Biochemist: The target is a four helix bundle protein from a Kofleriaceae bacterium: MFHAQTIAHEFVAAVRPVIAAVKPQDGNLADQLKRASTSASLNLAEGNRRAGRDRVARFRIASGECGEAVDALRLAVGFGYVADGAIADALGLGDRLGAMLWRLTHPRP

The starting binder is a nanobody: EVQLVESGGGLVQAGESLRLSCAASGSTSRIFIMGWYRQPPGKQREGVAAISRTGLTEYAESVKGRFAISKANAKNTVYLQMNSLRPEDTAVYYCKVENPWDDYWGQGTQVTVSS

Predicted complex (target, then binder):
């Protein structure tokens, strides 16, 4: 998918300030958000280096990690650690990345 | 909210160069990716090059080593340097800018490469 790796890097960059805001309030959630967002980007990069079913398997892992990161962002608001506005950019980028990963795992005929 | 002005297209011979530019104006503070897409005659629009706010670049495999994307941050302007042009590069080239929730497209500029 064209420029998916660039979107993944911008997603991680948008997630970073949320991690910083959450960490003093809930270290476990901050760690989960960091692990999931990082893993989404790294598995996308790894999938790009592979072929066949292993390629798709890596993209599926990246897709799951992207979803987990988005869920963790929403939980940060739900627990009151950050306001809705604090996650808006990260949610937009996460939605874009998720859509790209969906297409990479569901190729068109 | 974002307006795009493209320039630099035209007719050239194979092996020659062109430089496209695209200036963004309006609500530009949230733009995180600027890039170029192209639509060859009778084909689907395809990605060509993209550059992020922090300077990361990606290229379509067919243009790597021949095309270079760059930007002037202060001007919100993206450039595509197209070297060693081939007839298969003939297409309408579109500027695209992205913010987290919205995409904006330019009007397109024709590039025609004759053999």
């Amino acid at each position: 998918m064209f420029h998916a790796q660039t979107i993944a890097h911008e997603f991680v960059a948008a997630v970073r300030p949320v991690i910083a805001a959450v960490k003093p309030q809930d270290g476990n959630l901050a760690d989960q958000l960091k692990r999931a967002s990082t893993s989404a980007s790294l598995n996308l990069a790894e999938g790009n280096r592979r072929a066949g079913r292993d390629r798709v398997a890596r993209f599926r892992i990246a897709s799951g990690e992207c979803g987990e990161a988005v869920d963790a962002l929403r939980l940060a608001v739900g627990f009151g650690y950050v306001a809705d506005g604090a996650i808006a950019d990260a949610l937009g980028l996460g939605d874009r990345l998720g859509a790209m990963l969906w297409r990479l795992t569901h190729p068109r005929p | 909210e974002v307006q795009l002005v493209e320039s630099g297209g035209g007719l050239v011979q194979a092996g020659e160069s062109l430089r496209l530019s695209c200036a963004a104006s309006g609500s530009t503070s949230r733009i995180f990716i600027m890039g170029w897409y192209r639509q060859p005659p009778g084909k689907q629009r395809e990605g060509v090059a993209a550059i992020s706010r922090t300077g990361l670049t990606e290229y379509a495999e067919s243009v790597k080593g021949r095309f270079a994307i760059s930007k002037a941050n202060a001007k919100n302007t993206v450039y595509l340097q197209m070297n060693s042009l081939r007839p298969e590069d003939t297409a309408v080239y579109y500027c695209k800018v992205e913010n987290p929730w919205d995409d904006y497209w330019g009007q397109g500029t024709q590039v025609t490469v004759s053999s």

Structural biologist: Every structure and outcome here is a computed prediction, not a laboratory measurement.

Biochemist: Numbering sequentially along each chain, binder F32 in CDR1 rests against target L93. Is F32->R better, worse or a tie?

Structural biologist: Better, by prediction, so it becomes the incumbent, the design to beat. Arginine keeps the L93 contact and forms salt bridges with target E10 and D89. Its long stem probably replaces the ring's packing while its charge suits the acidic neighbors.

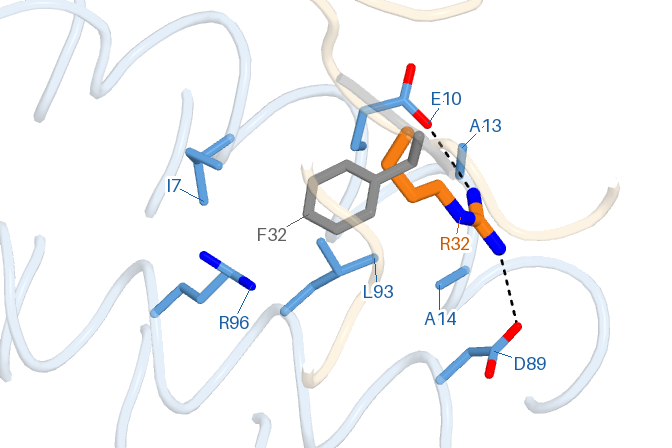
F32->R near target E10, D89 and L93, with the old side chain gray, the new one orange and target residues blue. In every panel, a dashed line is a polar contact in that particular model; the discussion ignores those that don't recur across predictions.

Biochemist: In CDR2, L56 touches target Q5, T6 and H9. In CDR3, E98 binds target H3 and R96, and P100 lies against target D89, G92 and L93. Which way does L56->N/E98->K/P100->K move binding?

Structural biologist: Sharply downward in the prediction, with no reliable placement of the binder. Lysine at 98 would face the positive R96, a plausible cause, but the mutations can't be separated.

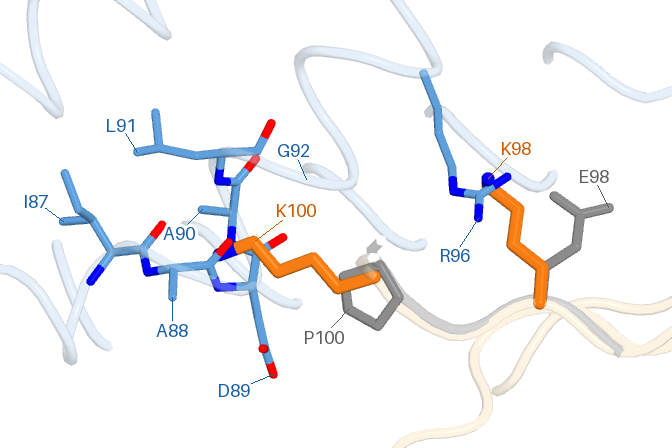
P100->K and E98->K laid onto the incumbent's pose, near target D89, G92 and R96.

Biochemist: T57 in CDR2 only grazes target T6. What happens with T57->L?

Structural biologist: Predicted binding deteriorates. Leucine also only grazes T6, and binder S52 and T54 even gain hydrogen bonds to target E10, so the contacts don't explain the loss.

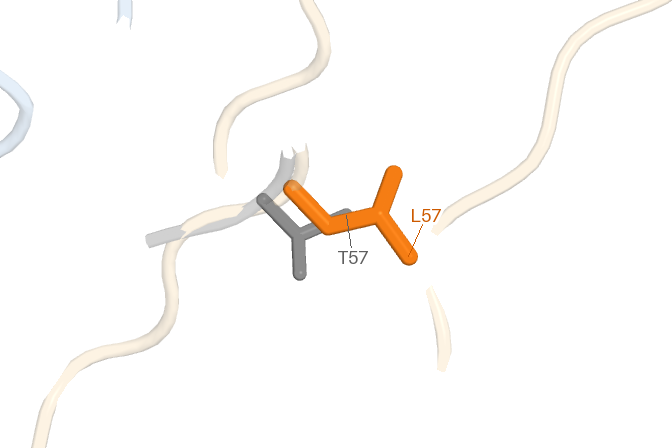
T57->L, with no target residue close enough to draw.

Biochemist: Besides its packing, P100 hydrogen-bonds to target R96 through its backbone. Does P100->M alone leave affinity intact?

Structural biologist: No, predicted affinity drops steeply, and the pose becomes uncertain. Proline's compact, rigid ring may shape CDR3 against the helix, which neither methionine nor the earlier lysine could imitate.

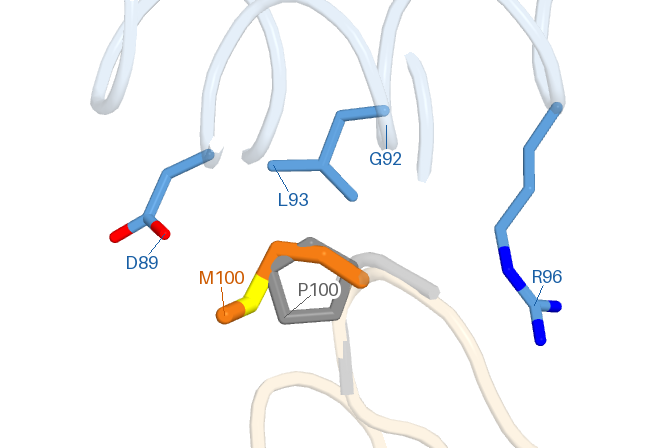
P100->M near target D89, G92, L93 and R96.

Biochemist: Y59 in CDR2 brushes target F2. How would you tag Y59->M?

Structural biologist: A predicted tie, so the incumbent stays. Methionine makes the same glancing contact, suggesting this position contributes little.

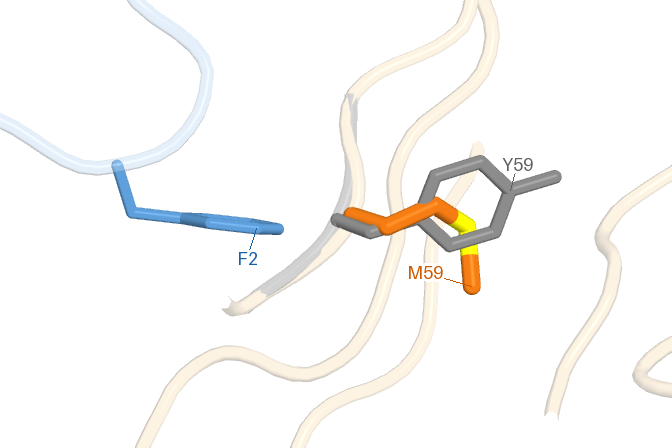
Y59->M beside target F2.

Biochemist: Binder R32 and E98 hold their salt bridges, while E58 in CDR2 touches target H3 and hydrogen-bonds to Q5 and T6. Which direction for R32->F/E58->F/E98->L?

Structural biologist: Far downward, as modelled, without a dependable pose. These hydrophobic side chains can't make the polar bonds they replace, though no single mutation can be blamed.

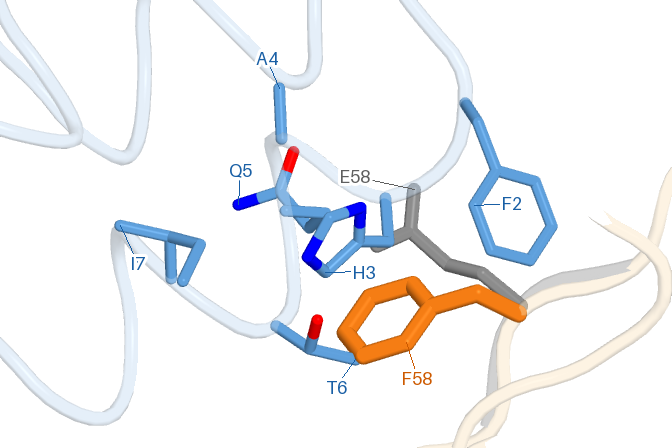
E58->F laid onto the incumbent's pose, near target H3, Q5 and T6.

Biochemist: S52 in CDR2 sits against target T6 and E10. What does S52->H do?

Structural biologist: Predicted binding deteriorates badly, and the binder finds no convincing position. A ring is probably too large for the space serine occupies.

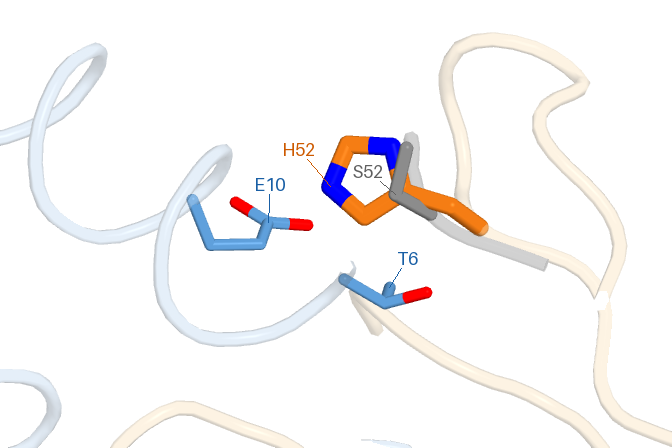
S52->H near target T6 and E10.

Biochemist: N99 in CDR3 hydrogen-bonds to target R96 through its backbone. Is affinity intact with N99->M?

Structural biologist: Predicted affinity actually increases, making this the incumbent. The backbone bond persists, and binder E58 gains one to the backbone of target A4. Methionine adds no target contact itself, so any benefit may be indirect.

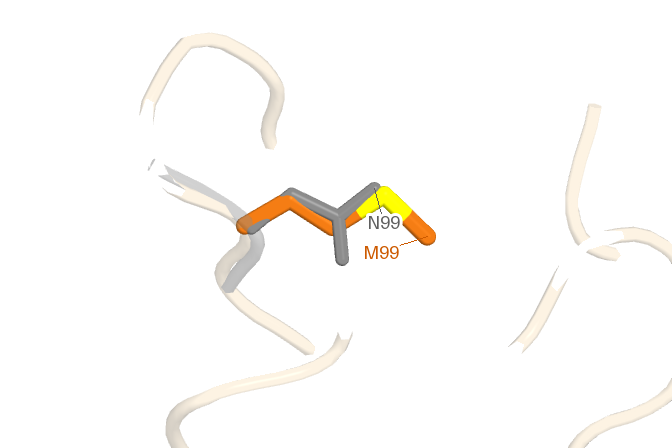
N99->M, with no target residue close enough to draw.

Biochemist: Back to T57, at the fringe of target T6. Better, worse or tie for T57->I?

Structural biologist: A tie in the prediction, so it isn't kept. Contact with T6 stays marginal, and binder E58 loses its bond to target A4. Isoleucine branches near the backbone as threonine does, perhaps why it is tolerated where leucine wasn't.

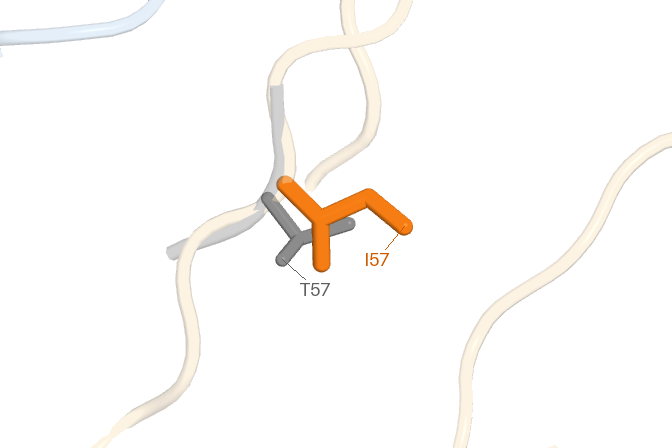
T57->I, with no target residue close enough to draw.

Biochemist: The backbone of T54 in CDR2 hydrogen-bonds to target E10. Does T54->V shift binding either way?

Structural biologist: No clear change is predicted, and the incumbent stands. Valine has a similar shape and keeps the backbone bond, so the hydroxyl seems dispensable.

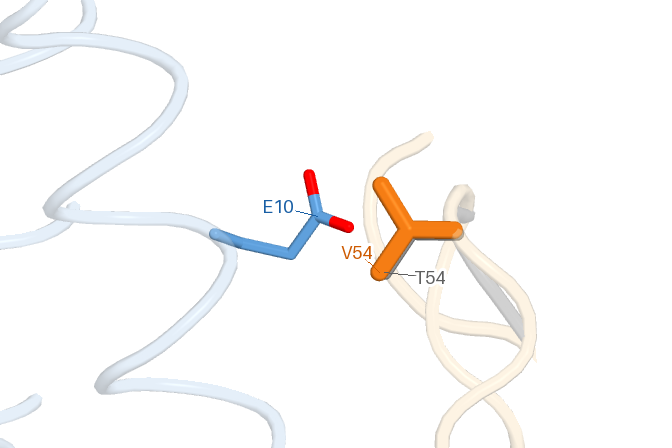
T54->V beside target E10.

Biochemist: In CDR2, R53's backbone binds target E10, E58 bonds to target A4, Q5 and T6, and Y59 skims target F2. What happens with R53->K/E58->Q/Y59->F?

Structural biologist: Predicted binding stays about level, so none is adopted. Lysine and phenylalanine preserve the old contacts, and glutamine bonds to the target backbone at F2, Q5 and T6. Hydrogen bonding may matter more than charge at 58.

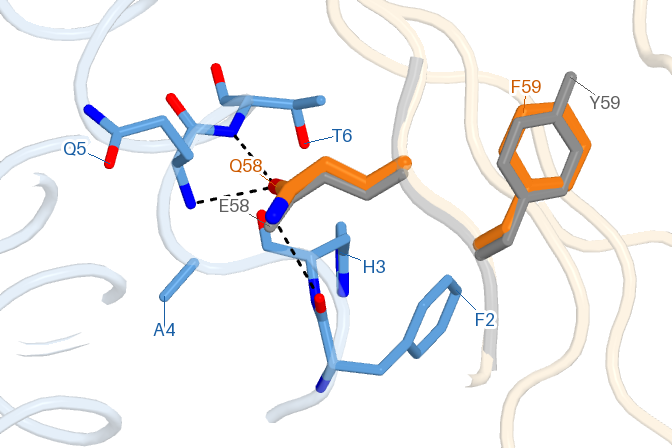
E58->Q and Y59->F near target F2, H3, Q5 and T6.

Biochemist: D103 in CDR3 forms a salt bridge with target R96. Does affinity survive D103->Q?

Structural biologist: No, computed affinity drops. Glutamine hardly reaches R96, and binder T54 and E58 each lose a hydrogen bond. The negative charge probably matters here.

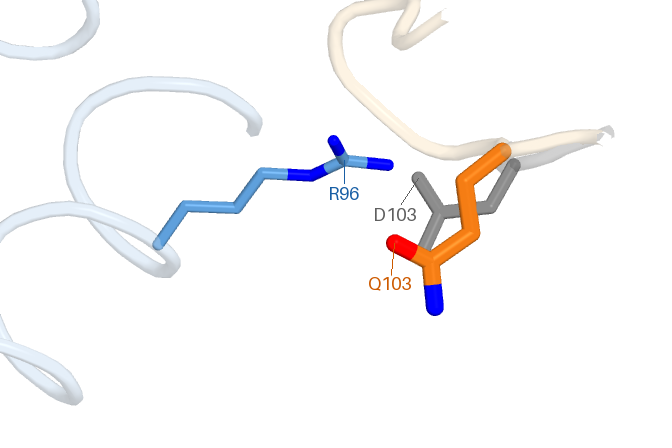
D103->Q beside target R96.

Biochemist: R32 bridges target E10 and D89 and leans on L93. What tag does R32->Y get?

Structural biologist: Worse, by prediction. Tyrosine packs against target E10, L93 and R96 and hydrogen-bonds to R96, while binder R53 picks up a salt bridge to E10. That apparently doesn't repay losing arginine's bridges and the CDR2 backbone bonds to E10.

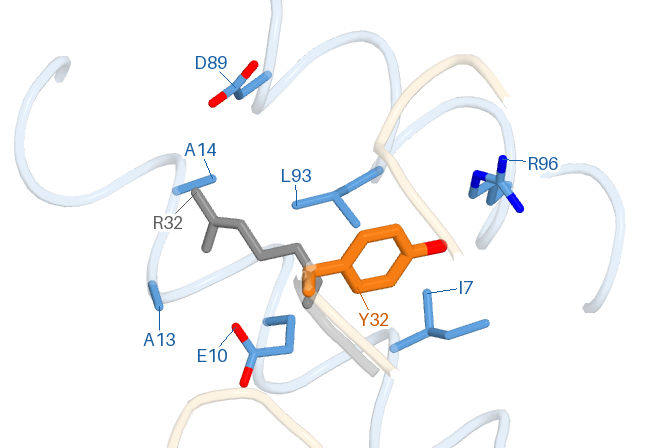
R32->Y near target E10, D89, L93 and R96.

Biochemist: W101 in CDR3 covers target L91 and G92 and hydrogen-bonds to the backbone of A88. Which direction for W101->H?

Structural biologist: Steeply downward in the model. Histidine makes no stable contact, binder R30 loses its salt bridge to target D89, and binder K96 ends up near the like-charged target R96. Tryptophan's broad ring probably anchors the loop.

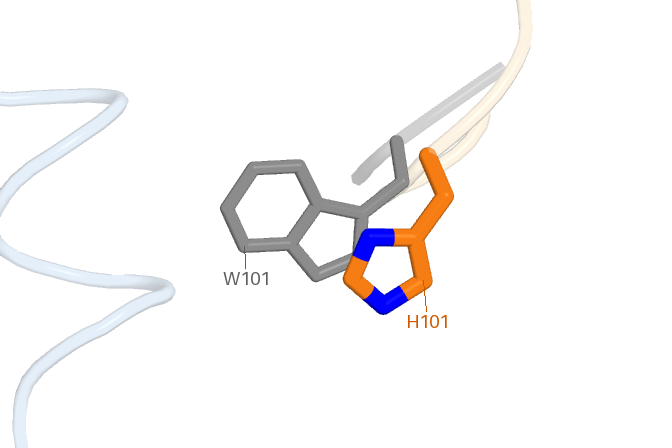
W101->H, with the incumbent laid onto the variant's pose and no target residue close enough to draw.

Biochemist: T54 has its backbone bond to target E10, L56 rests on target Q5, T6 and H9, and T57 is at the edge of T6. What happens with T54->V/L56->H/T57->I?

Structural biologist: Predicted binding improves, and all three enter the incumbent. Histidine keeps leucine's packing and adds a hydrogen bond to T6. Valine now packs against target E10, and binder S52 hydrogen-bonds to it, though some other contacts with T6 are lost. The mutations at 54 and 57 each tied alone, which points toward histidine, but it was never tried alone and the gain may need the combination.

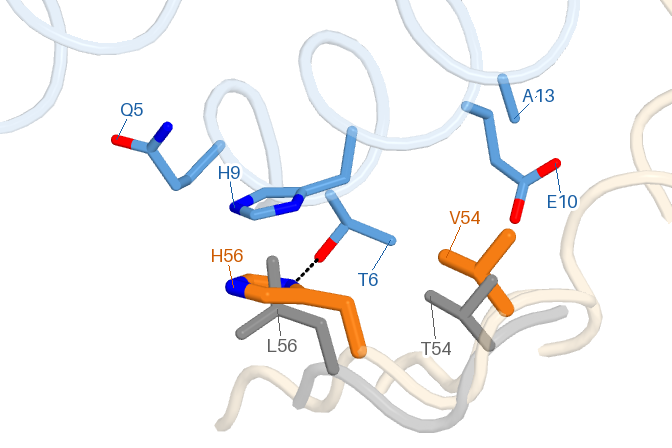
L56->H and T54->V near target Q5, T6, H9 and E10.

Biochemist: R32 still touches target E10, D89 and L93. Does R32->Q leave affinity intact?

Structural biologist: No, predicted affinity falls a long way. Glutamine keeps only the L93 contact. Like phenylalanine and tyrosine, it lacks the positive charge this acidic spot seems to favor.

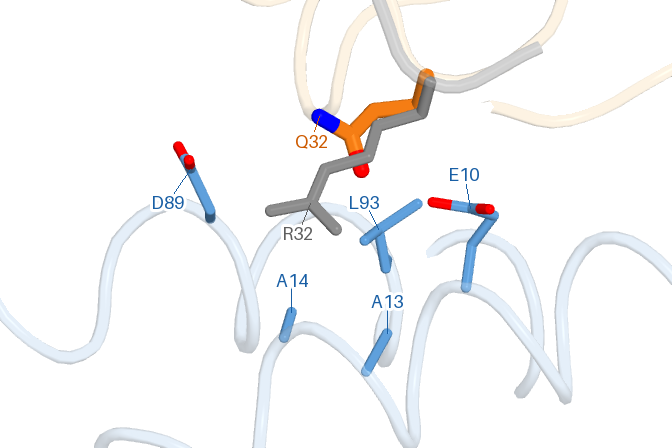
R32->Q near target E10, D89 and L93.

Biochemist: Which design is best overall?

Structural biologist: The one carrying F32->R/T54->V/L56->H/T57->I/N99->M, which has a confidently modelled interface and is predicted to bind far better than the start: EVQLVESGGGLVQAGESLRLSCAASGSTSRIRIMGWYRQPPGKQREGVAAISRVGHIEYAESVKGRFAISKANAKNTVYLQMNSLRPEDTAVYYCKVEMPWDDYWGQGTQVTVSS

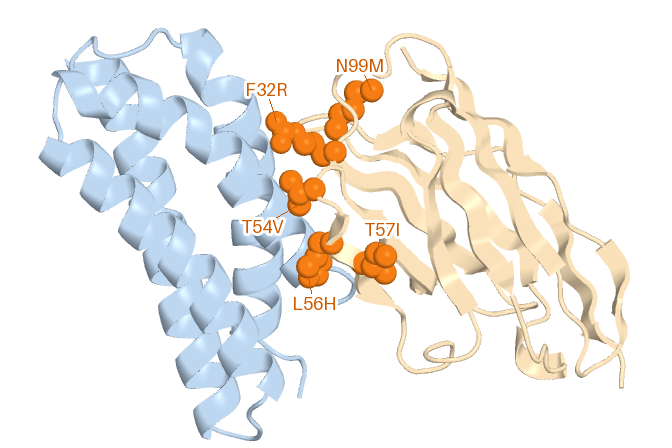
The final complex, with the target pale blue, the binder pale orange and side chains that differ from the start as orange spheres.

Biochemist: So what does this target want from a binder?

Structural biologist: The predictions favor complementary charges: arginine at binder 32 between target E10 and D89, and D103 facing target R96, with binder R30 and E98 adding salt bridges to D89 and R96 respectively. They favor rigid P100 and large W101 against the target helix around G92, and methionine at 99 for reasons the contacts leave unclear.

Along the target's first helix, they favor a small residue at binder 52, a hydrogen-bonding one at 58 and, together with V54 and I57, histidine at 56. Binder I33, Y37 and A50 supply packing around the target's N-terminus but were never varied. Positions 54 and 59 tolerate the changes tried. The things to avoid are losing the charge at 32 or 103, adding bulk at 52, putting leucine at 57, replacing P100 and shrinking W101.